Student: Here are the sequences, numbered from the start of each chain.

The target, a MaoC-like domain-containing protein from Chloroflexota: MVGKKLYYEDVQVGDELPRMVKHPTTRQLVKWAGASQDWNELHYDKDVAQKAGLPNVIVQGHLTSSFLAQLVTDWMGEDGFVKKFIVNWKRFHFPGEDIVCRGKVTAKRVEGNEHIVECDLWTENAQGEVYAPHKAIVVLPSKAQ

The starting minibinder: MRRRRVRVKIEVFDKRTGELVRRATVEVPANSPDAFAEALYSFDLRDLNELDYEVELTFERLD

In silico complex, binder last:
């Protein structure tokens, strides 16, 4: 992945981005809380989460979005550029379970001198239920010059 | 240090109404996995229920 150069001409609508599987632990959620200064107790205090009607603490939406950012940036390579990133969360993942990160190319277009690829990105649980549908608009280099 | 910088416009929309409820602009280093997280947390969203809002990040390269 690192060092691979992806060109606009290499991409087809319908291509699936290489999957990533994440398995965040409660320790990782605490590390994220400290680094982000997001001290929402639902992410690290099980008693608070259970009083709120959740079976467990929940993975931060922002952490899930960072996984999807990694998915697209690993795919596009060093010479790509994310122009727009659209964040949407439908539900929260739980730690100790797999988060499957997926993406699909949905459109290609040229605007001025920019070669643009649009991607849908999302996370799933192990049962294939969608949690965090996102979109990315990426500018790629072109082989045409 | 010659790190490329990007300007990030952060816009938060209420999913039900489509209304823009918050806006911020920050500068972050480019090409860092942490730059997306830094952009998302550079604007205080702690008083918002994440499930009720959509967030758009628009990136502009700076020379």
């Amino acid at each position: 992945m690192v060092g691979k150069k992806l060109y606009y001409e290499d991409v087809q609508v319908g291509d699936e981005l290489p999957r990533m599987v994440k398995h965040p632990t409660t320790r990782q959620l605490v590390k994220w809380a400290g680094a982000s200064q997001d001290w929402n107790e639902l992410h690290y205090d099980k008693d608070v989460a259970q009083k709120a009607g959740l079976p467990n603490v929940i993975v931060q939406g922002h952490l899930t979005s960072s996984f999807l950012a990694q998915l697209v940036t690993d795919w596009m390579g060093e010479d790509g550029f994310v122009k727009k990133f659209i964040v949407n969360w439908k539900r929260f993942h739980f730690p100790g379970e797999d988060i499957v990160c997926r993406g699909k190319v949905t459109a290609k277009r040229v605007e001025g001198n920019e070669h643009i690829v649009e991607c849908d990105l999302w996370t799933e649980n192990a049962q294939g239920e969608v949690y965090a549908p996102h979109k990315a608009i990426v500018v790629l280099p072109s082989k045409a010059q | 240090m010659r790190r490329r910088r990007v300007r990030v416009k952060i816009e938060v929309f209420d999913k039900r109404t489509g209304e823009l409820v918050r806006r911020a602009t920050v500068e972050v280093p480019a090409n860092s996995p942490d730059a997306f997280a830094e952009a998302l947390y550079s604007f205080d969203l702690r008083d918002l229920n994440e499930l009720d809002y959509e967030v758009e990040l628009t990136f502009e390269r700076l020379d």

Where do they meet?

Tutor: The binder's third strand pairs with a target strand, with binder Val55, Leu57 and Phe59 making backbone hydrogen bonds to target Val87, Phe85 and Lys83. The binder's helix sets Phe36, Ala37, Leu40 and Tyr41 against a surface that includes target Trp32, His62, Ala69 and Phe85. In a binder loop, Glu50 and Leu51 cover target Trp89 and Phe92. All structures here are computed, and every effect comes from comparing those predictions, with nothing measured. Mutations are always in the binder, each variant being built on and compared with the running best.

Student: True or false: Phe36Met/Ala37Leu/Leu40Val/Arg61Leu would boost affinity.

Tutor: False; predicted affinity stays about level, so the start remains the running best. Met36 covers target Ala69, Val82 and Phe85 as phenylalanine did. Leu37 trades target Trp32 for Ser66, Val40 stays against target His62, and Leu61 against target Phe81. The helix seems to tolerate exchanges among hydrophobic residues.

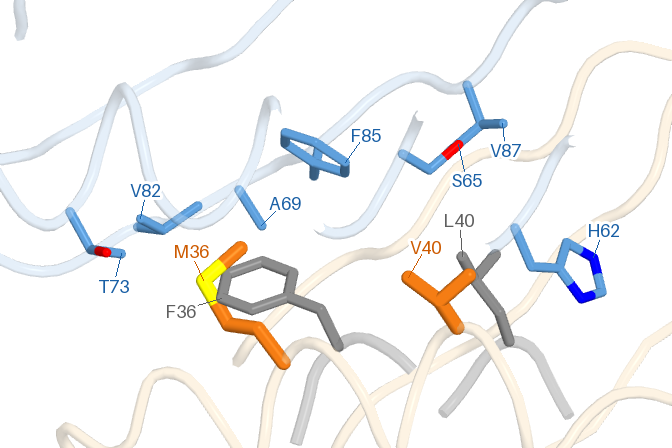
Phe36Met and Leu40Val near target His62, Ala69 and Phe85, with old side chains gray, new ones orange and target residues blue. In every panel, a dashed line is a polar contact in that particular model; some don't hold up in repeat predictions, and the text doesn't count them.

Student: Does Val55Ile cost us any binding?

Tutor: No cost; predicted binding holds, but without a gain the mutation is not kept. The backbone bond to target Val87 survives, while the longer side chain shifts its contact from that valine to target Trp89.

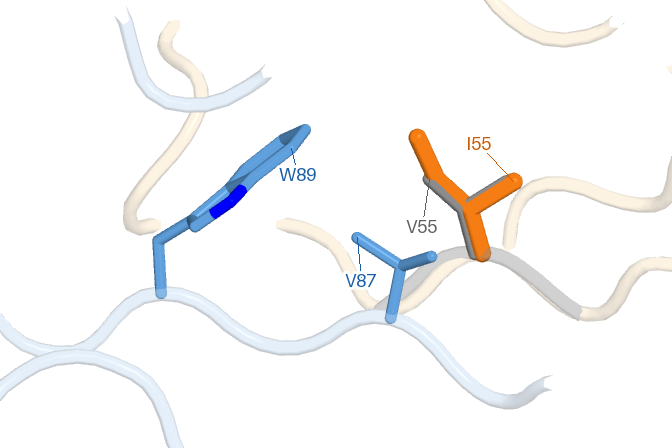
Val55Ile beside target Val87 and Trp89.

Student: Does Tyr41Phe/Tyr53Asn/Glu56Asp/Phe59Leu make this a weaker binder?

Tutor: Yes, far weaker in the prediction. Without a hydroxyl, Phe41 loses the hydrogen bonds to target Trp32 and Asp38, and Asp56 gives up the salt bridge to target Lys84. The pose shifts, with Leu59 pairing with target Phe85 instead of Lys83. That slipped strand may outweigh Asn53's new bonds to the target backbone.

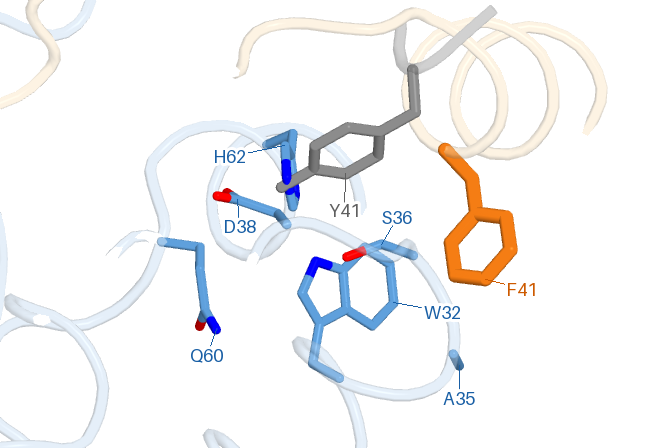
Tyr41Phe with target Trp32, Ser36, Asp38 and His62.

Student: Is Lys15Asn/Ala37Glu/Leu40Arg/Glu56Met a favourable change?

Tutor: No, it is predicted to be unfavourable. Asn15 lacks lysine's hydrogen bonds to target Asn88 and Trp89, and Met56 cannot form the salt bridge. On the helix, Glu37 and Arg40 only graze target Trp32 and His62, suggesting that charges suit this face poorly.

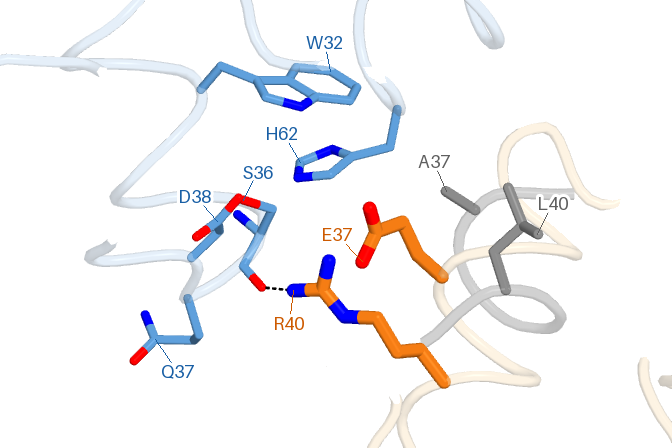
Leu40Arg and Ala37Glu near target Trp32 and His62, with the old binder laid onto the new pose.

Student: Will the target be bound less tightly after Phe36His/Leu40Ser/Leu51Lys/Tyr53Lys?

Tutor: Yes, much less tightly, the model says. His36 loses target Phe85, Ser40 finds no lasting contact, and Lys51 keeps only target Lys90 from the stretch between Trp89 and Phe92 that leucine covered. Polar replacements probably leave too much hydrophobic surface uncovered.

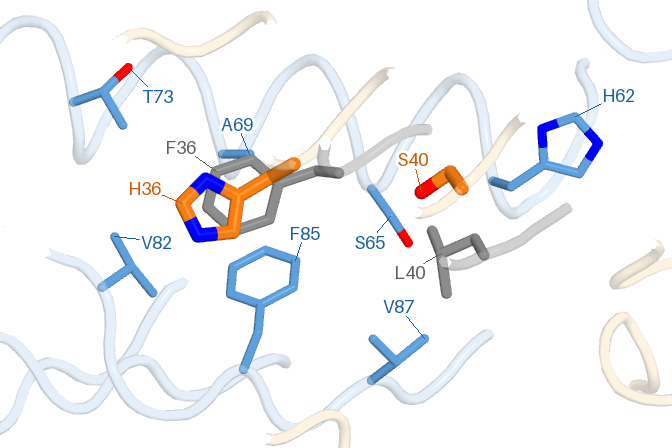
Phe36His and Leu40Ser near target His62, Ala69, Val82 and Phe85.

Student: My budget only covers variants that improve binding. Does Tyr53Val/Leu57Thr/Phe59Leu/Glu60Asp qualify?

Tutor: It doesn't; predicted binding goes down. Thr57 gains a hydrogen bond to target Phe85's backbone but no longer lies against that residue, and Leu59 loses target Val82. The strands still pair, so the thinner side-chain cover is the likelier cause.

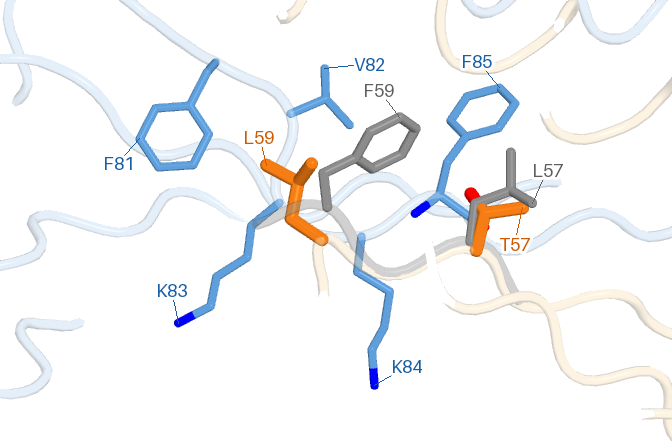
Phe59Leu and Leu57Thr along target Phe81 to Phe85.

Student: True or false: Tyr41Leu/Glu50Ile/Val55Ile/Arg61Pro would raise affinity.

Tutor: False; computed affinity is about level. Leu41 gives up tyrosine's hydrogen bonds but still touches target Ser36 and His62. Ile50 removes a negative charge from beside target Asp38 while retaining target Trp89 and Phe92. Gains and losses may cancel, or each may be small.

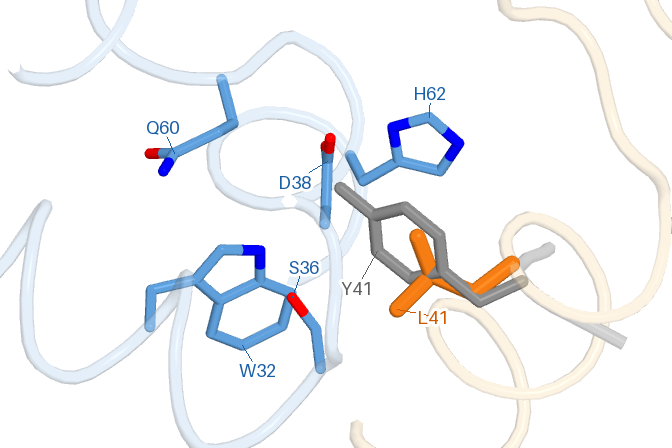
Tyr41Leu with target Trp32, Ser36, Asp38 and His62.

Student: Does Tyr53Ile/Glu54Asp/Phe59Asp cost us anything?

Tutor: Yes, a great deal of predicted binding is lost. Asp59 keeps the backbone bond to target Lys83 but abandons target Phe81 and Val82, a hydrophobic patch that a carboxylate should suit badly. Asp54 trades its contact with target Ile86 for a hydrogen bond to target Asn88.

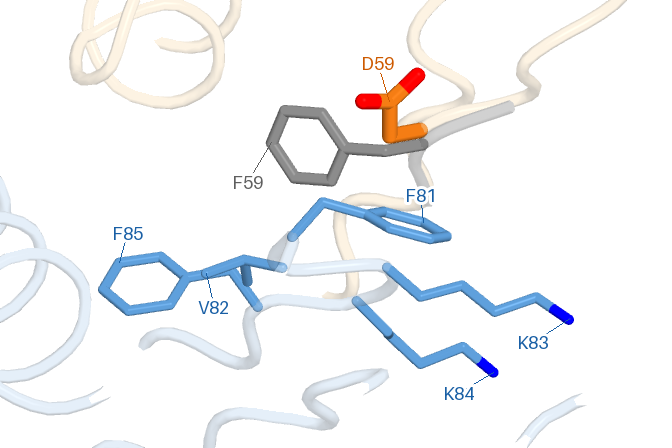
Phe59Asp beside target Phe81, Val82 and Lys83.

Student: Would Lys15Leu/Glu56Gln/Thr58Gln/Phe59Val weaken the binder?

Tutor: Yes, it is predicted to be weaker. Leu15 loses the hydrogen bonds to target Asn88 and Trp89, and Gln56 reduces the salt bridge with target Lys84 to a neutral hydrogen bond. Val59 keeps phenylalanine's partners, though with a smaller side chain. Any of these could contribute.

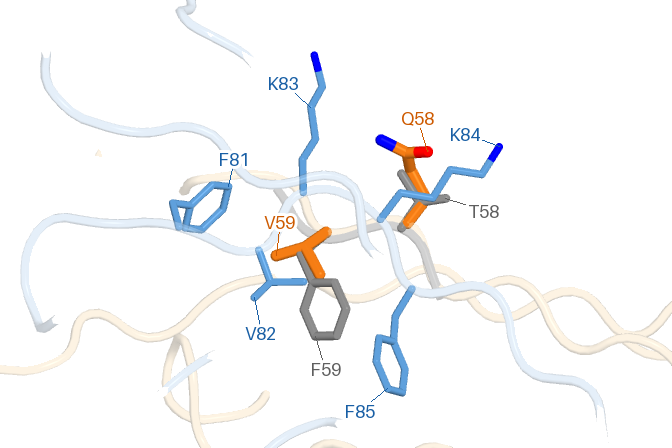
Phe59Val and Thr58Gln along target Phe81 to Phe85.

Student: Could you say whether Tyr41Leu/Glu50Ile/Leu51Phe/Arg61Pro is favourable?

Tutor: It is roughly neutral in the prediction. Phe51 covers the same target loop as leucine, Trp89 through Phe92, so a ring seems acceptable there. Ile50 touches target Trp89, and Leu41 again drops tyrosine's hydrogen bonds without an evident net penalty.

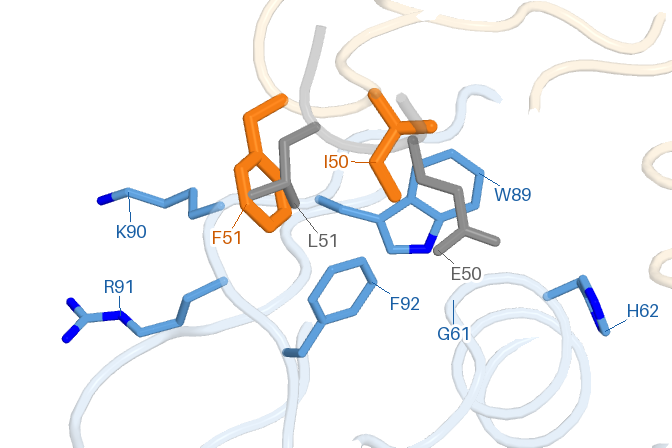
Leu51Phe and Glu50Ile beside target Trp89, Lys90, Arg91 and Phe92.

Student: Is the target held less tightly after Phe36Pro/Leu40Lys/Val55Phe/Arg61Asn?

Tutor: Yes, less tightly, as modelled. Phe55 adds target His62 and Trp89, and Lys40 hydrogen-bonds to that histidine, but Pro36 loses target Val82. Proline may also strain the helix, and lysine puts a charge on its hydrophobic face. Extra contacts do not guarantee a gain.

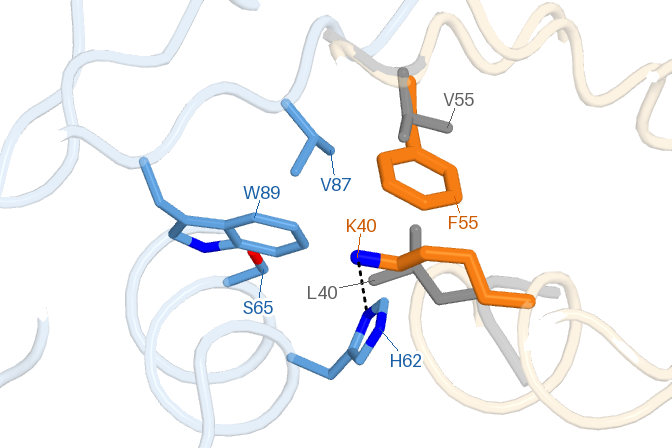
Val55Phe and Leu40Lys near target His62, Val87 and Trp89.

Student: If I can only afford improvements, does Asn31Gln qualify?

Tutor: It qualifies; predicted binding goes up, and this becomes the running best. Asn31, in the loop before the helix, had no consistent target contact. Gln31 lies against target Phe81 and Val82 and hydrogen-bonds to the valine's backbone. One extra methylene apparently brings the amide within reach, and the credit belongs to this mutation alone.

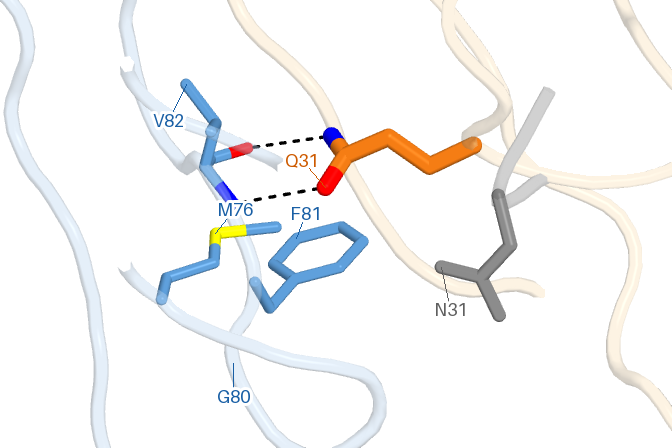
Asn31Gln beside target Gly80, Phe81 and Val82.

Student: True or false: Leu40Phe/Tyr41Phe/Glu54Leu/Arg61His would strengthen binding.

Tutor: False; predicted binding stays about level, and the running best stands. Phe40 keeps target His62 and exchanges target Val87 for Ser65, Ser66 and Phe85, while Phe41 loses tyrosine's hydrogen bonds. Leu54 and His61 keep their old partners. Tyr41Phe by itself therefore seems unlikely to explain the earlier large drop.

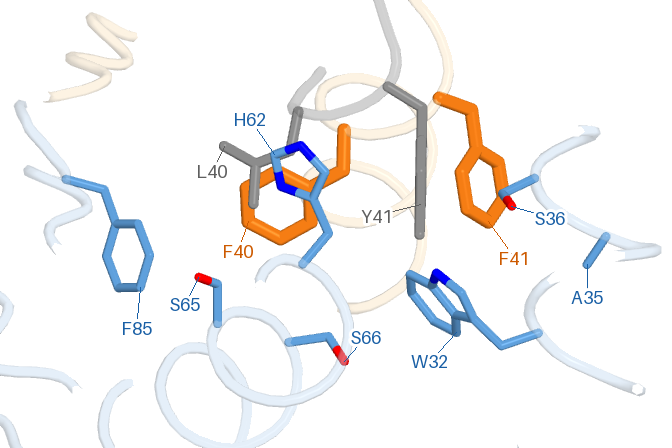
Tyr41Phe and Leu40Phe among target Trp32, Ser36, His62, Ser66 and Phe85.

Student: Do we lose any binding with Tyr41Gln/Phe43Val/Val55Ile?

Tutor: No, it gains predicted binding, and all three carry into the new running best. Gln41 keeps only target His62 among tyrosine's partners, position 43 has no regular target contact before or after, and Ile55 reaches target Trp89. Since Val55Ile alone was neutral earlier, these contacts do not readily explain the gain.

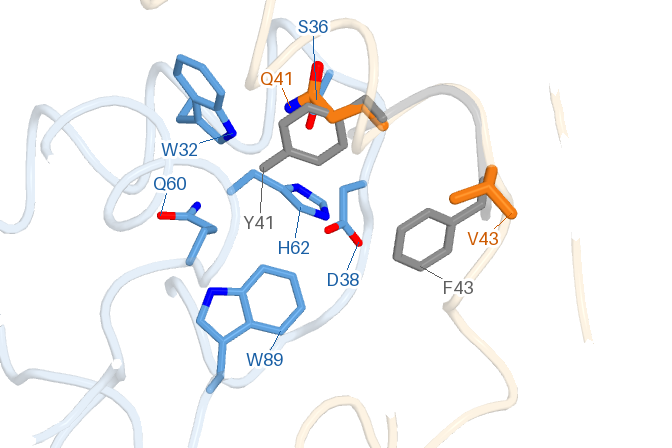
Tyr41Gln and Phe43Val with target Trp32, Asp38, His62 and Trp89.

Student: Does Glu27Asp/Ala37Ile/Glu50Val/Arg61Ser make it a weaker binder?

Tutor: No, a stronger one by prediction, and it takes over as the running best. Ile37 keeps target Trp32 and reaches Ser66 in place of His62. Val50 adds target Phe92 to Trp89, and binder Leu45 now meets that tryptophan too. Ser61 stays on target Phe81, and Asp27 has no lasting contact. Better hydrophobic cover is a plausible reason, though similar swaps at 37 and 50 appeared in neutral variants.

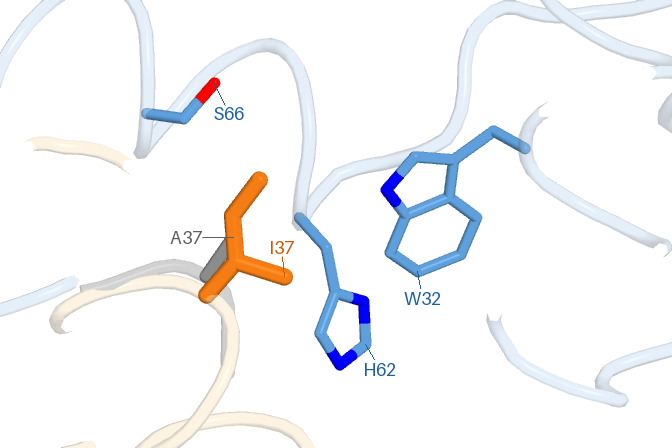
Ala37Ile with target Trp32, His62 and Ser66.

Student: Is Ser32Pro a favourable change?

Tutor: No, the prediction is unfavourable, so serine stays. It had no dependable target contact, and proline merely brushes target Ala69 and Thr73. Other binder contacts rearrange: Phe36 moves from target Val82 toward Ser65 and Ser66, and Val6 leaves target Phe81. Stiffening the loop just before the helix may change how the binder sits.

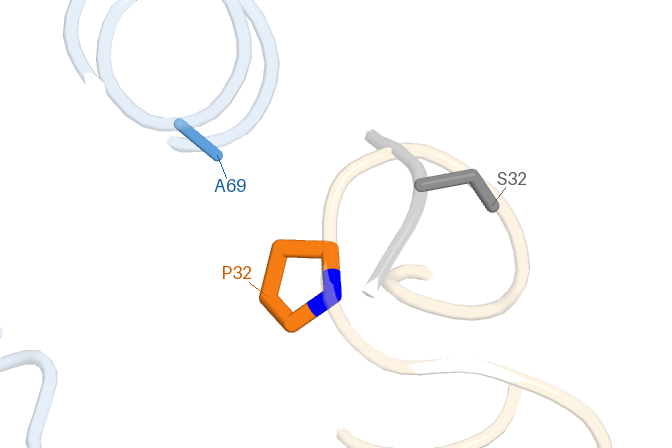
Ser32Pro near target Ala69.

Student: Will Val6Gly/Val50Phe/Glu54Asp/Phe59Tyr loosen the hold on the target?

Tutor: Yes, the predicted hold is far looser. Gly6 has no side chain to offer target Phe81, and Tyr59 retains only its backbone bond to target Lys83, so that hydrophobic patch loses much of its cover. Asp54 again leaves target Ile86, while Phe50 keeps valine's partners. Glycine might also destabilise the binder's first strand.

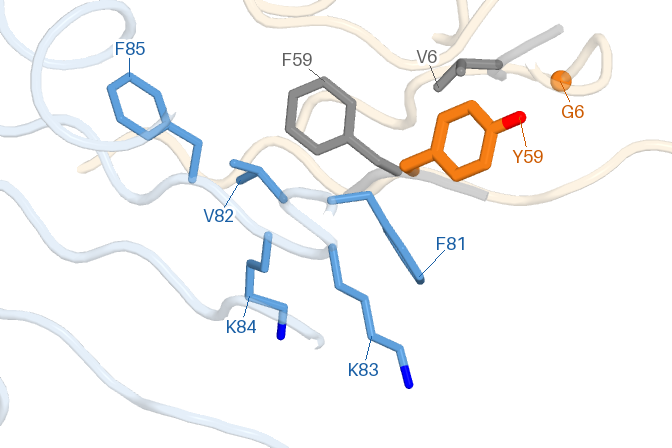
Phe59Tyr and Val6Gly near target Phe81, Val82 and Lys83.

Student: Does Pro33Ala/Phe36Ile/Thr58His earn a place in a budget reserved for gains?

Tutor: It doesn't; predicted binding is about flat. Ile36 keeps target Ala69 and Phe85 but loses Thr73 and Val82. Ala33 adds target Ala69, and His58 rests against target Lys84, perhaps compensating for the smaller side chain at 36.

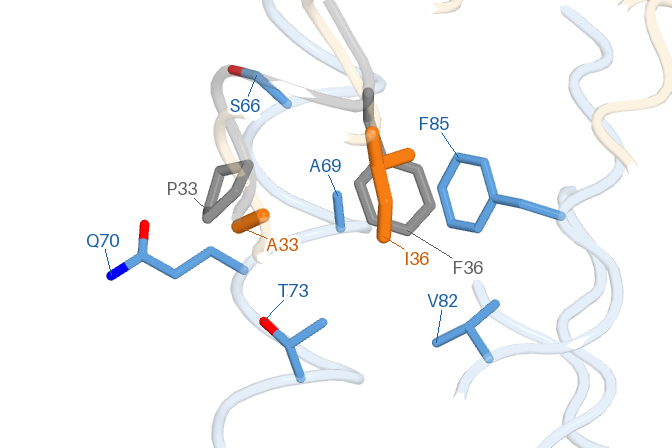
Phe36Ile and Pro33Ala near target Ala69, Gln70, Val82 and Phe85.

Student: True or false: Glu56Ile/Leu57Arg/Thr58Ile would boost affinity.

Tutor: False; predicted affinity falls sharply. Arg57 keeps its backbone bond to target Phe85 but loses leucine's side-chain contact there. Ile56 and Ile58 both touch target Lys84, yet neither can replace the salt bridge. Backbone pairing alone appears insufficient.

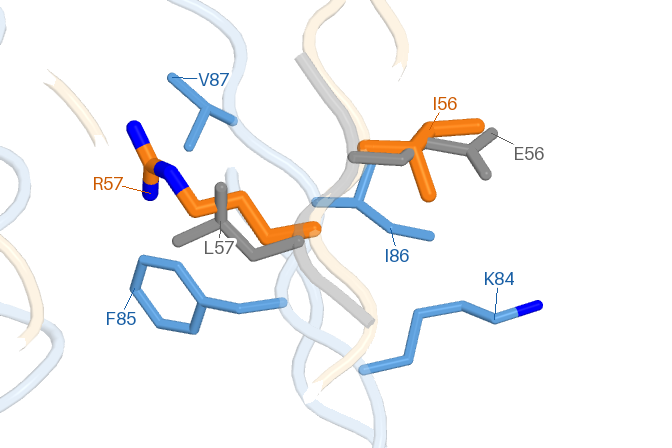
Leu57Arg and Glu56Ile along target Lys84 to Val87.

Student: Which design comes out best overall?

Tutor: The one carrying Glu27Asp/Asn31Gln/Ala37Ile/Tyr41Gln/Phe43Val/Glu50Val/Val55Ile/Arg61Ser. It is predicted to bind far better than the start, with a confidently modelled interface.

Its sequence: MRRRRVRVKIEVFDKRTGELVRRATVDVPAQSPDAFIEALQSVDLRDLNVLDYEIELTFESLD

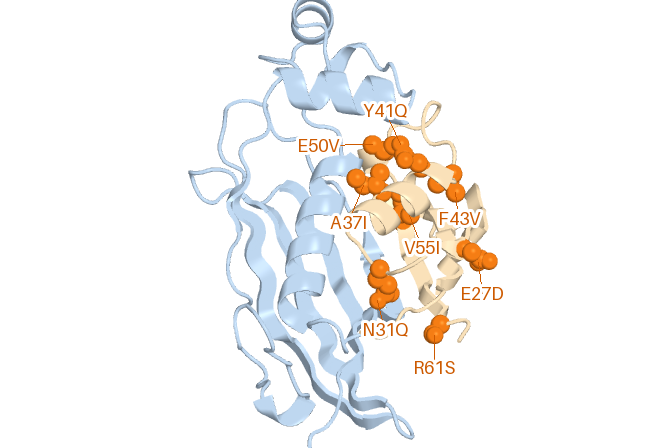
The final complex, with the target pale blue, the binder pale orange and side chains that differ from the start as orange spheres.

Student: So what does this target want from a binder?

Tutor: The predictions favor a strand paired with target Lys83 to Val87 and supported by its side chains: binder Phe59 over target Phe81 and Val82, Leu57 on target Phe85, and Glu56 opposite target Lys84. Every variant changing one of these did worse, though always alongside other mutations. The same holds for binder Lys15, which hydrogen-bonds to target Asn88.

They also favor hydrophobic side chains at binder helix positions 36, 37 and 40, and around target Trp89 and Phe92 from positions 50, 51 and 55. Glutamine at 31, reaching target Val82's backbone, is the only gain traced to a single mutation. Binder positions 41 and 61 accept varied side chains.

They argue against proline at binder position 32 and, on evidence from combined mutations, against charged or polar residues at 36, 40, 51, 57 and 59, proline at 36, aspartate at 54 and glycine at 6.